# A minibinder interface with a DjlA N-terminal domain-containing protein

The target was a co-chaperone DjlA N-terminal domain-containing protein from Pseudomonadota: MFVQNLTAEQQSALIYLAHEIARADGSSDELQLGMVEILTKQSEDGVTEKAITVDELVTLFTTERAKCSLLLELLGVAHANEEYHLSEKDMIAGYARKLGISNEKLNALESWVEKQFALSREVTLLLD

The starting design was an 80-residue minibinder: SLLRRNVIASVAEMARKFAKYFRGKQKEFHKKHGGEAARAFDDLIDLIMTPITMALVPLLRKLLKKARKIDEEEEKRRNN

Computed backbone of the complex, before any changes:
């Protein structure tokens, strides 16, 4: 859970961007929307989505810890339905580029998220 | 459907309770110690909470699959 590394304003932007990821192909996956609801409930009380521009993103997210926390949460939403679409990947890569996060760092963050989901799937199958 | 929305709301409420509890502990630790010790505590909470949060996704997937099957069976009954 990386929402705890974010301010309330950063959480509002995260929720907005998470909805944008979930809507990337013109319709929203129910599991992805469920993940956005989880993020909303993990946020501080009263936090709701707030639209943000790419220029505002750079101003709002200034520390490496906040930038990586944002990207990890967005990657979590994108991977939730086991179908990481190119449109979602391109959106997240665009955000990372604007934030000054290298391709190498983004690949490491993505690999970490994929490993976490893989471990969860593995244990679910073993317990069946 | 209402059943599937209730499933999502229940899992999200569980996630809220965990987040609120640990945010409270982080605030308490920051008040008492501050500085690098407080940062290390935040890192520990992130490390602990990540597996818990990631386990919520397969749980939610399983519950939504069951809820969808129930909704489909009710739809069949109404159409007969």
């Amino acid at each position: 859970m990386f929402v705890q590394n974010l301010t309330a304003e950063q959480q509002s932007a995260l929720i907005y961007l998470a909805h944008e990821i979930a809507r990337a192909d013109g319709s929203s996956d129910e599991l992805q929307l469920g993940m956005v609801e989880i993020l909303t409930k993990q946020s501080e009380d009263g936090v709701t989505e707030k639209a943000i521009t790419v220029d505002e993103l750079v101003t709002l997210f200034t520390t490496e810890r906040a930038k990586c926390s944002l990207l990890l949460e967005l990657l979590g939403v994108a991977h939730a339905n086991e179908e990481y679409h190119l449109s979602e990947k391109d959106m997240i890569a665009g955000y990372a580029r604007k934030l000054g996060i290298s391709n190498e760092k983004l690949n490491a963050l993505e690999s970490w998220v994929e490993k976490q989901f893989a471990l969860s799937r593995e244990v679910t199958l073993l317990l069946d | 459907s209402l059943l599937r929305r209730n499933v999502i709301a229940s899992v999200a409420e569980m996630a809220r309770k965990f987040a609120k509890y640990f945010r409270g502990k982080q605030k308490e630790f920051h008040k008492k110690h501050g500085g690098e010790a407080a940062r290390a505590f935040d890192d520990l909470i992130d490390l602990i909470m990540t597996p818990i949060t990631m386990a919520l996704v397969p749980l939610l997937r399983k519950l939504l699959k069951k809820a969808r099957k129930i909704d489909e069976e009710e739809e069949k009954r109404r159409n007969n």

At the outset, binder helix 1 lay along target residues E30 to E44. Helix 2 crossed a largely nonpolar surface around target M35, W112 and F117, with salt bridges to target R65 at one end and target E30 and E82 at the other.

All structures and outcomes were computed, with no affinity measurements behind them. Each step mutated the parent, the best design up to that point. Residues belong to the binder unless assigned to the target.

## Helix 1 and the middle of the interface

Step 1 introduced A19->N and R23->N. A19 had rested against target M1 and Q42, while R23 had touched target E44 and hydrogen-bonded to the backbone of target Q42. Relative to the parent, the pair made the predicted interaction weaker and was discarded. N19 took over the backbone bond, N23 only grazed target Q4, and T50 lost its bond to target M1. The asparagines apparently replaced only part of what was lost.

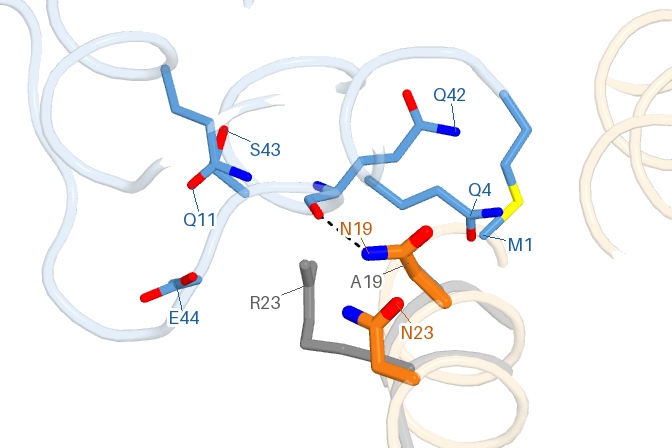
A19->N and R23->N near target M1, Q4, Q42 and E44, with old side chains gray, new ones orange and target residues blue. Throughout, dashed lines are the polar contacts of just the one model drawn; a bond that most other predictions lack is treated as absent in the text.

Step 2 combined T50->A and V57->F in helix 2. T50 had touched target W112 and hydrogen-bonded to the backbone of target M1; V57 had touched target M35 and F117. With these mutations, recognition was predicted to improve greatly, and the variant became the parent. A50 sat against target F2 and W112, F57 reached target M35, I38, L39, G76, V77 and A80, and M54 gained contacts. Greater nonpolar burial was the likely cause, though neither mutation was tested alone.

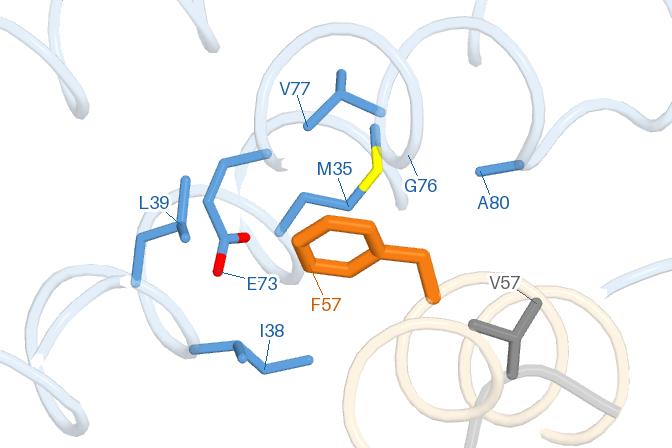
V57->F among target M35, I38, L39, G76, V77 and A80.

Step 3 made I8->Y and A12->W in helix 1. I8 had lain against target G34 and E37, and A12 against target E37, I38 and K41. In this variant, modelled recognition was far poorer than in the parent. Y8 hydrogen-bonded to target E30, W12 did not contact target I38, and R4, A15 and T53 lost packing. The rings were probably too bulky, together, for these closely apposed helices.

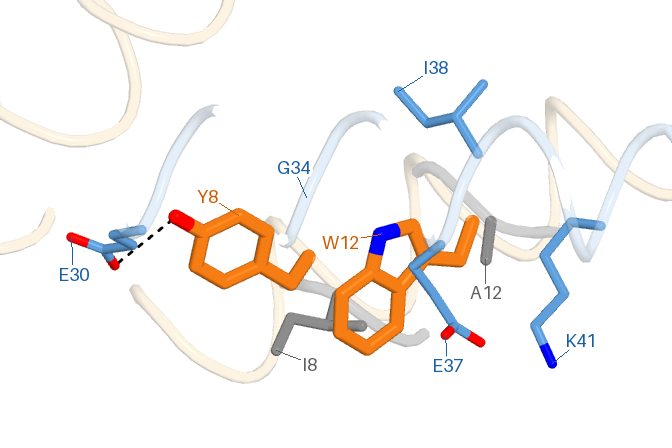
I8->Y and A12->W beside target E30, G34, E37, I38 and K41.

## Along helix 2

Step 4 paired T53->L with F57->A. T53 had touched target M1 and hydrogen-bonded to its backbone, and F57 had occupied the patch between target M35 and V77. The pair was predicted to be detrimental to binding. L53 kept the contact without the bond, and A57 touched only target M35, A80 and F117. Either the missing hydroxyl or the missing ring could have been responsible.

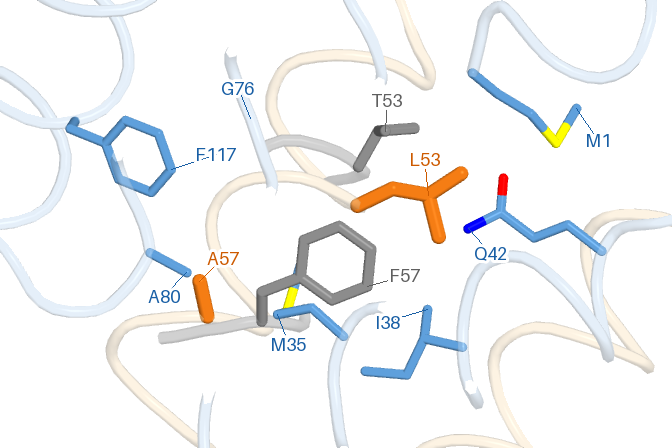
T53->L and F57->A with target M1, M35, A80 and F117.

Step 5 tried A50->M and F57->W, where A50 had adjoined target F2 and W112 and F57 had reached target G76 and V77. The mutations made computed binding much weaker. M50 kept the same neighbors, but W57 touched only target M35 and F117, and T53 left target M1. Enlarging both side chains may have unseated the helix, despite a new salt bridge from K62 to target D128.

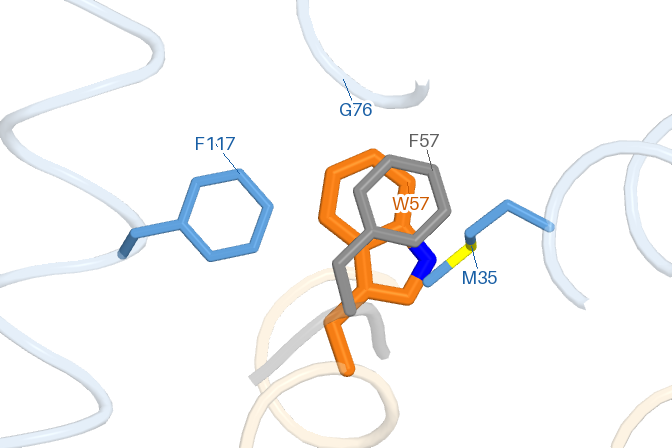
F57->W near target M35, G76 and F117, with the old binder superimposed on the new pose.

Step 6 combined D43->E with F57->L. D43 had formed a salt bridge with target R65, and F57 had spanned the nonpolar patch. Compared with the parent, the predicted interaction was weaker. E43 scarcely reached target R65, while L57 kept target G76, V77 and A80 but lost the rest of the patch. Preserving charge and nonpolar character seemed insufficient when the shapes changed.

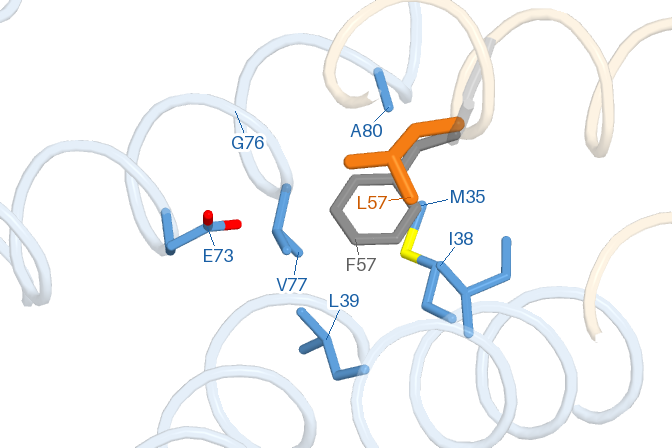
F57->L among target M35, I38, L39, G76, V77 and A80.

Step 7 introduced A40->K and P58->A. A40 had made no consistent target contact, and P58 had touched target F117. With both in place, recognition was expected to improve greatly, and this design became the parent. K40 also lacked a steady partner and A58 only brushed target S120, so direct contacts did not explain the gain. Elsewhere, K20 paired with target D45, I45 and M49 met target Q4, and F57 now lay against target L31, M35, A80 and F117, while helix 1 lost packing against target I38. Proline interrupts helical hydrogen bonding, so its removal may have let the binder settle differently, although K40 could have contributed.

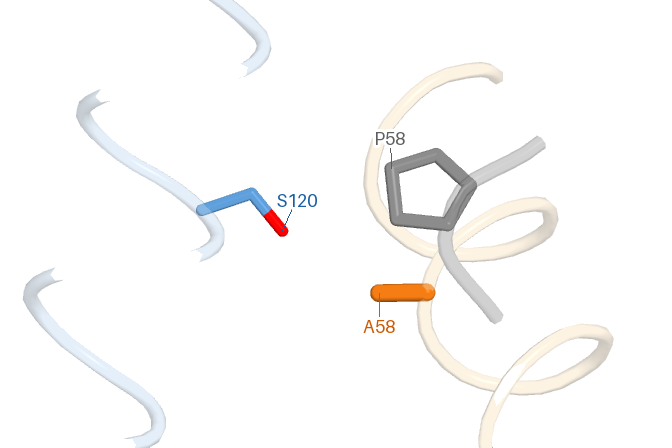
P58->A near target S120, with the old binder superimposed on the new pose.

Step 8 reversed the step 2 mutations with A50->T and F57->V. A50 had touched target F2 and W112, and F57 target L31, M35, A80 and F117. Predicted recognition was about equal to that of the parent, which was retained. T50 kept only target W112 and V57 only target M35, but A15, L60 and R61 gained contacts. The earlier advantage of A50 with F57 therefore appeared to depend on the surrounding sequence.

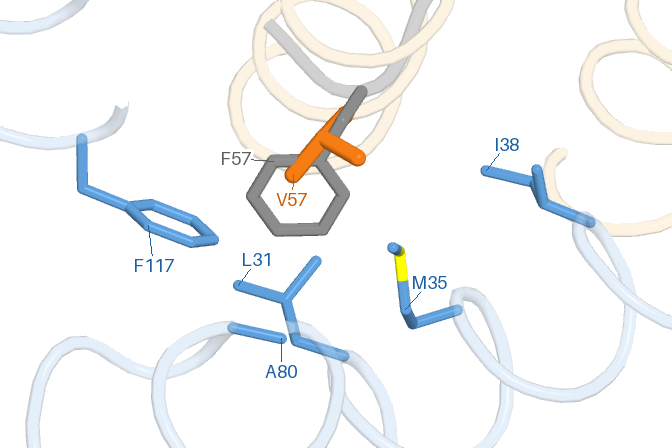
F57->V with target L31, M35, I38, A80 and F117.

Step 9 made P51->Q and R68->K. P51 had lacked a steady target partner, and R68 had formed a salt bridge with target E30. The pair was predicted to be roughly neutral and was not kept. Q51 hydrogen-bonded to target Q116, while K68 lost the bridge. These effects may have cancelled, or both may have been small.

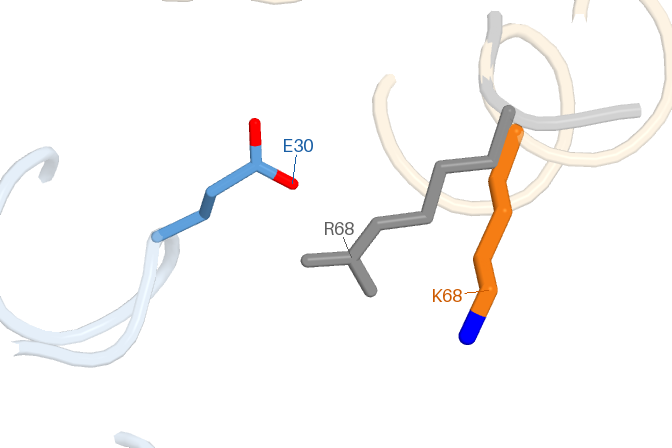
R68->K with target E30.

Step 10 tested I8->V and F57->W. I8 had contacted target G34 and E37, and F57 the surface around target M35 and F117. The mutations made little difference to computed binding, and the parent stood. V8 retained only target E37, whereas W57 added target E82 and S120 and bonded to the backbone of target A80. In this setting, tryptophan apparently had room.

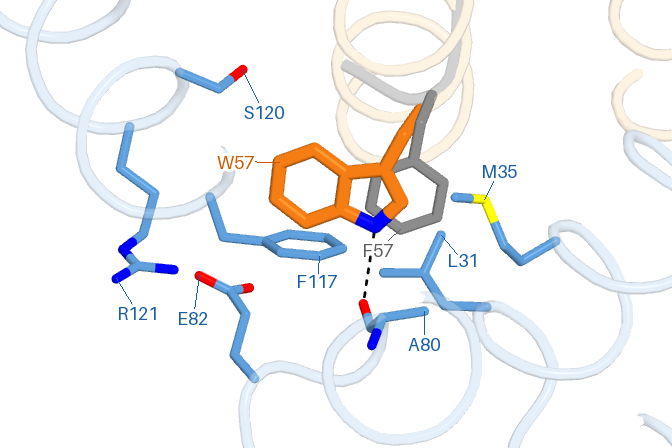
F57->W among target L31, M35, A80, E82, F117 and S120.

## The surface around target Q116

Step 11 combined M54->H and A58->V. M54 had lain against target M1, Q116 and F117, and A58 had grazed target S120. Relative to the parent, the modelled interaction was weaker. H54 hydrogen-bonded to target S120 but lost target M1, and V58 remained marginal. A polar ring was plausibly a poor substitute for flexible, nonpolar methionine, though valine's low helix propensity could also have mattered.

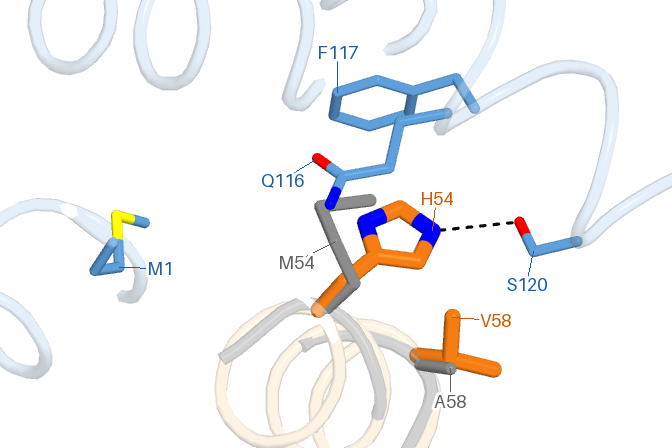
M54->H and A58->V near target M1, Q116, F117 and S120.

Step 12 paired Q26->Y with M54->I. Q26 had just reached target Q4, and M54 had spanned target M1, Q116 and F117. With these changes, recognition was predicted to deteriorate. Y26 made no lasting contact, and I54 lost target F117. The branched isoleucine may have lacked methionine's reach, but its effect was not isolated.

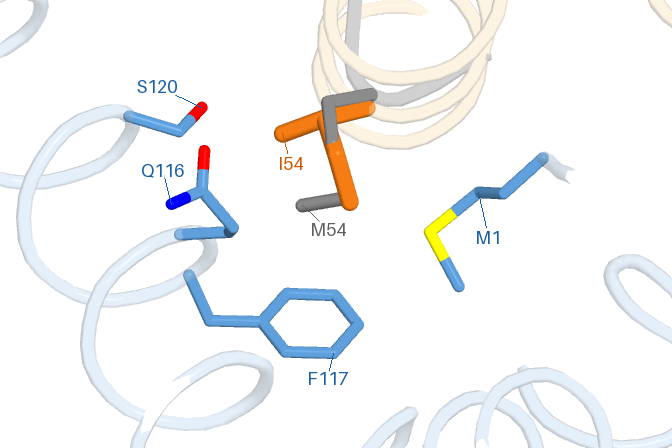
M54->I near target M1, Q116, F117 and S120.

## Facing target L31 to D45

Step 13 introduced R16->H and K20->Y. R16 had rested on target K41, and K20 had formed a salt bridge with target D45. The variant's computed recognition roughly matched the parent's, and it was not adopted. H16 added a hydrogen bond to the backbone of target K41, perhaps offsetting the lost bridge, as Y20 hardly met target D45.

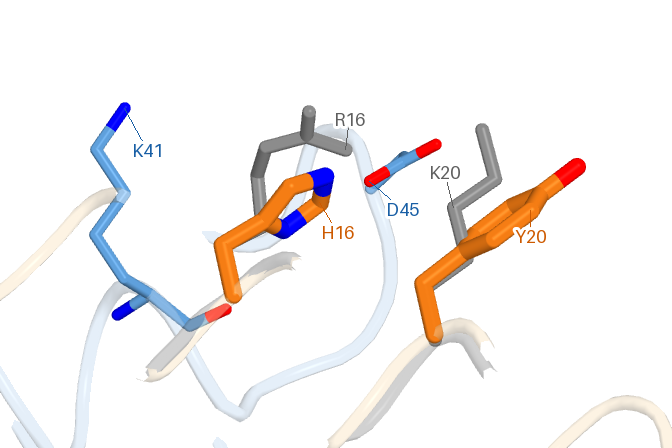
R16->H and K20->Y with target K41 and D45.

Step 14 made I45->N and L60->N, at positions that had touched target Q4 and G34, respectively. The pair was predicted to be highly detrimental. N45 hydrogen-bonded to target Q4 and N60 contacted target G34 and I38, but the binder shifted and lost the K20 and D43 salt bridges. One or both nonpolar side chains had probably helped position the helices.

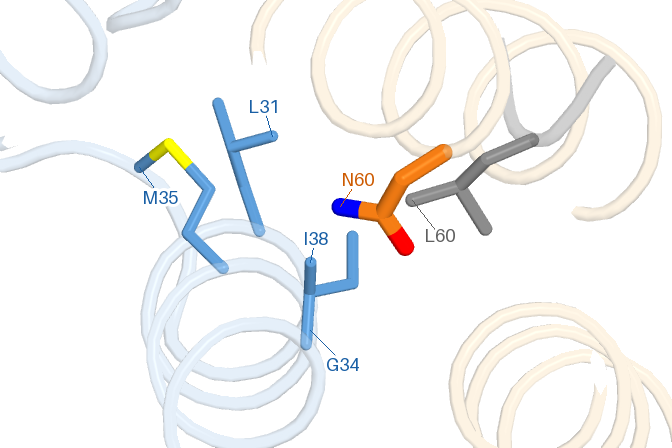
L60->N beside target L31, G34, M35 and I38.

Step 15 combined F57->V and R68->K. F57 had covered target L31, M35, A80 and F117, and R68 had paired with target E30. Predicted binding was essentially no different, and the parent was kept. V57 touched only target M35 and K68 disengaged, while A15, L60 and R61 gained contacts. As in steps 8 and 9, neither the ring nor this bridge seemed essential.

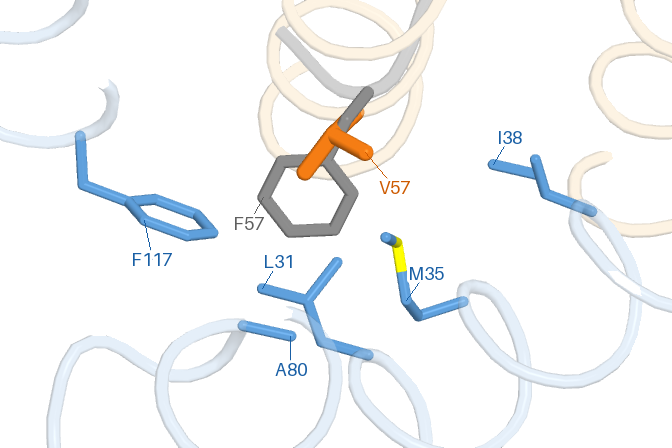
F57->V among target L31, M35, I38, A80 and F117.

Step 16 joined M54->Y to F57->V. Both original residues had touched target F117, with M54 also reaching target M1 and Q116. The predicted interaction was weaker than the parent's. Y54 exchanged target M1 for target W112, V57 kept only target M35, and contacts with target Q4 and D45 were lost. Because F57->V had twice been tolerated in this parent, tyrosine was the likelier cause.

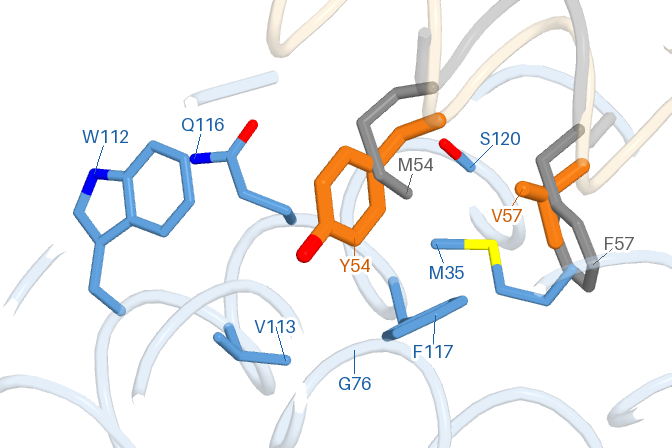
M54->Y and F57->V with target M35, W112, Q116 and F117.

## The polar flanks

Step 17 introduced A15->R and R16->E. A15 had lightly touched target I38 and Q42, and R16 had leaned on target K41. Recognition was expected to deteriorate sharply. The binder could not be placed reliably on the target, so no new contacts could be assigned. Crowding by arginine at position 15 was one possibility, and the charge reversal at position 16 another.

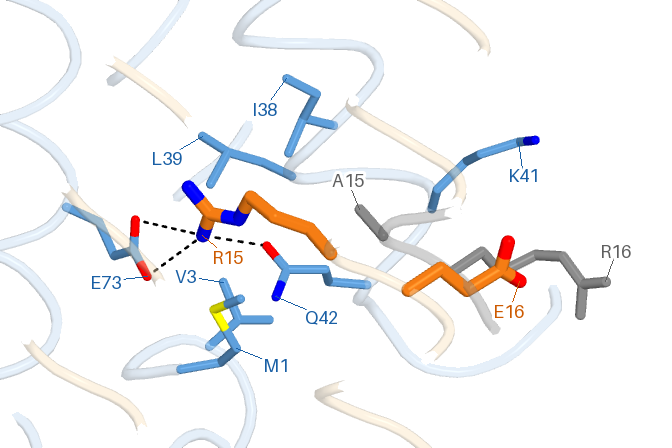
A15->R and R16->E with target I38, K41 and Q42.

Step 18 tested D46->T and L64->Y. D46 had touched target F2, hydrogen-bonded to target Q4 and N5, and formed a salt bridge with target R65; L64 had contacted target E30. In this variant, predicted recognition was far poorer. T46 kept everything except the bridge. Y64 bonded to target E30 and reached target L31, while R4, I8 and A12 lost packing. The missing charge, displacement of helix 1 by the ring, or both could have accounted for the decline.

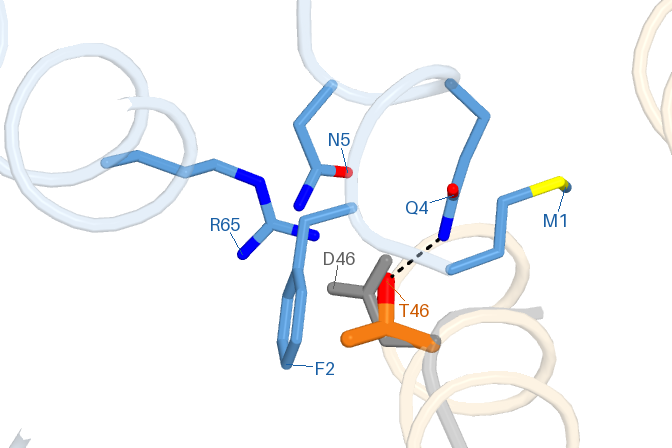
D46->T near target F2, Q4, N5 and R65.

Step 19 made Q26->K and D43->N. Q26 had brushed target Q4, and D43 had formed a salt bridge with target R65. The pair was predicted to be about neutral and was not carried forward. K26 hydrogen-bonded to the backbone of target Q4, and N43 to target R65. With step 6, this suggested that shape might matter more than charge at position 43.

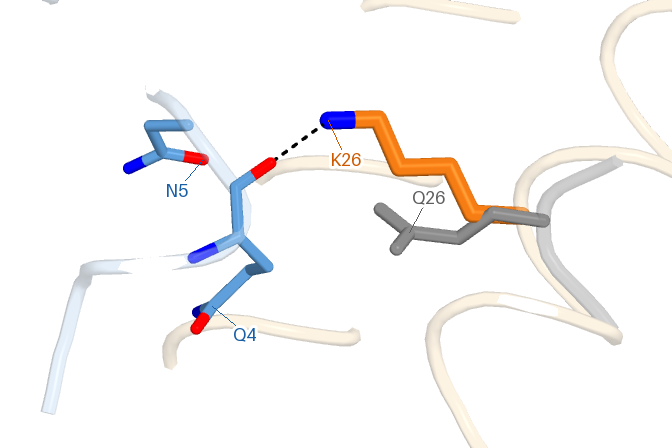
Q26->K beside target Q4 and N5.

## The interface as a whole

The best design came from step 7 and carried A40->K, T50->A, V57->F and P58->A. It was predicted to bind far better than the starting design, with a confidently modelled interface.

Its sequence was: SLLRRNVIASVAEMARKFAKYFRGKQKEFHKKHGGEAARKFDDLIDLIMAPITMALFALLRKLLKKARKIDEEEEKRRNN

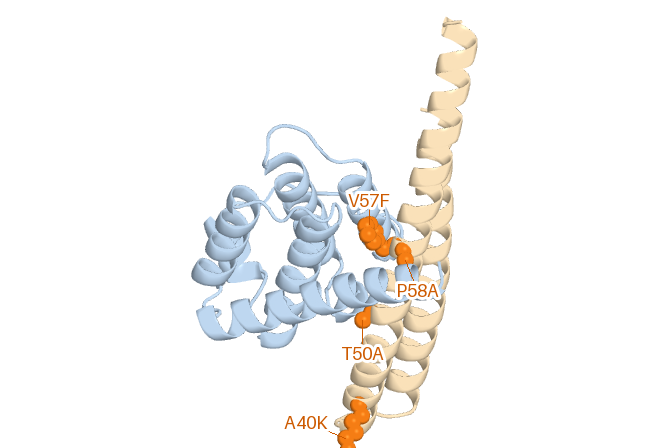
The final complex, with the target pale blue, the binder pale orange and side chains that differ from the start shown as orange spheres.

The predictions favored a nonpolar center on helix 2, with A50 against target F2 and W112, M54 across target M1, Q116 and F117, and F57 near target M35. Every variant replacing M54 fared worse. Once K40 and A58 were present, variants with valine or tryptophan at position 57 were tolerated. Around this center, the favored designs kept D46 facing target R65, T53 near target M1, and nonpolar I45 and L60. On helix 1 they kept small residues at positions 12, 15 and 19, with R23 reaching the backbone of target Q42. The salt bridges of K20, D43 and R68 appeared replaceable.

Because mutations came in pairs, the predictions argued mainly against combinations: large rings at positions 8 and 12, added bulk at both 50 and 57, asparagines at 45 and 60, arginine at 15 with glutamate at 16, and loss of the charge at 46 with tyrosine at 64.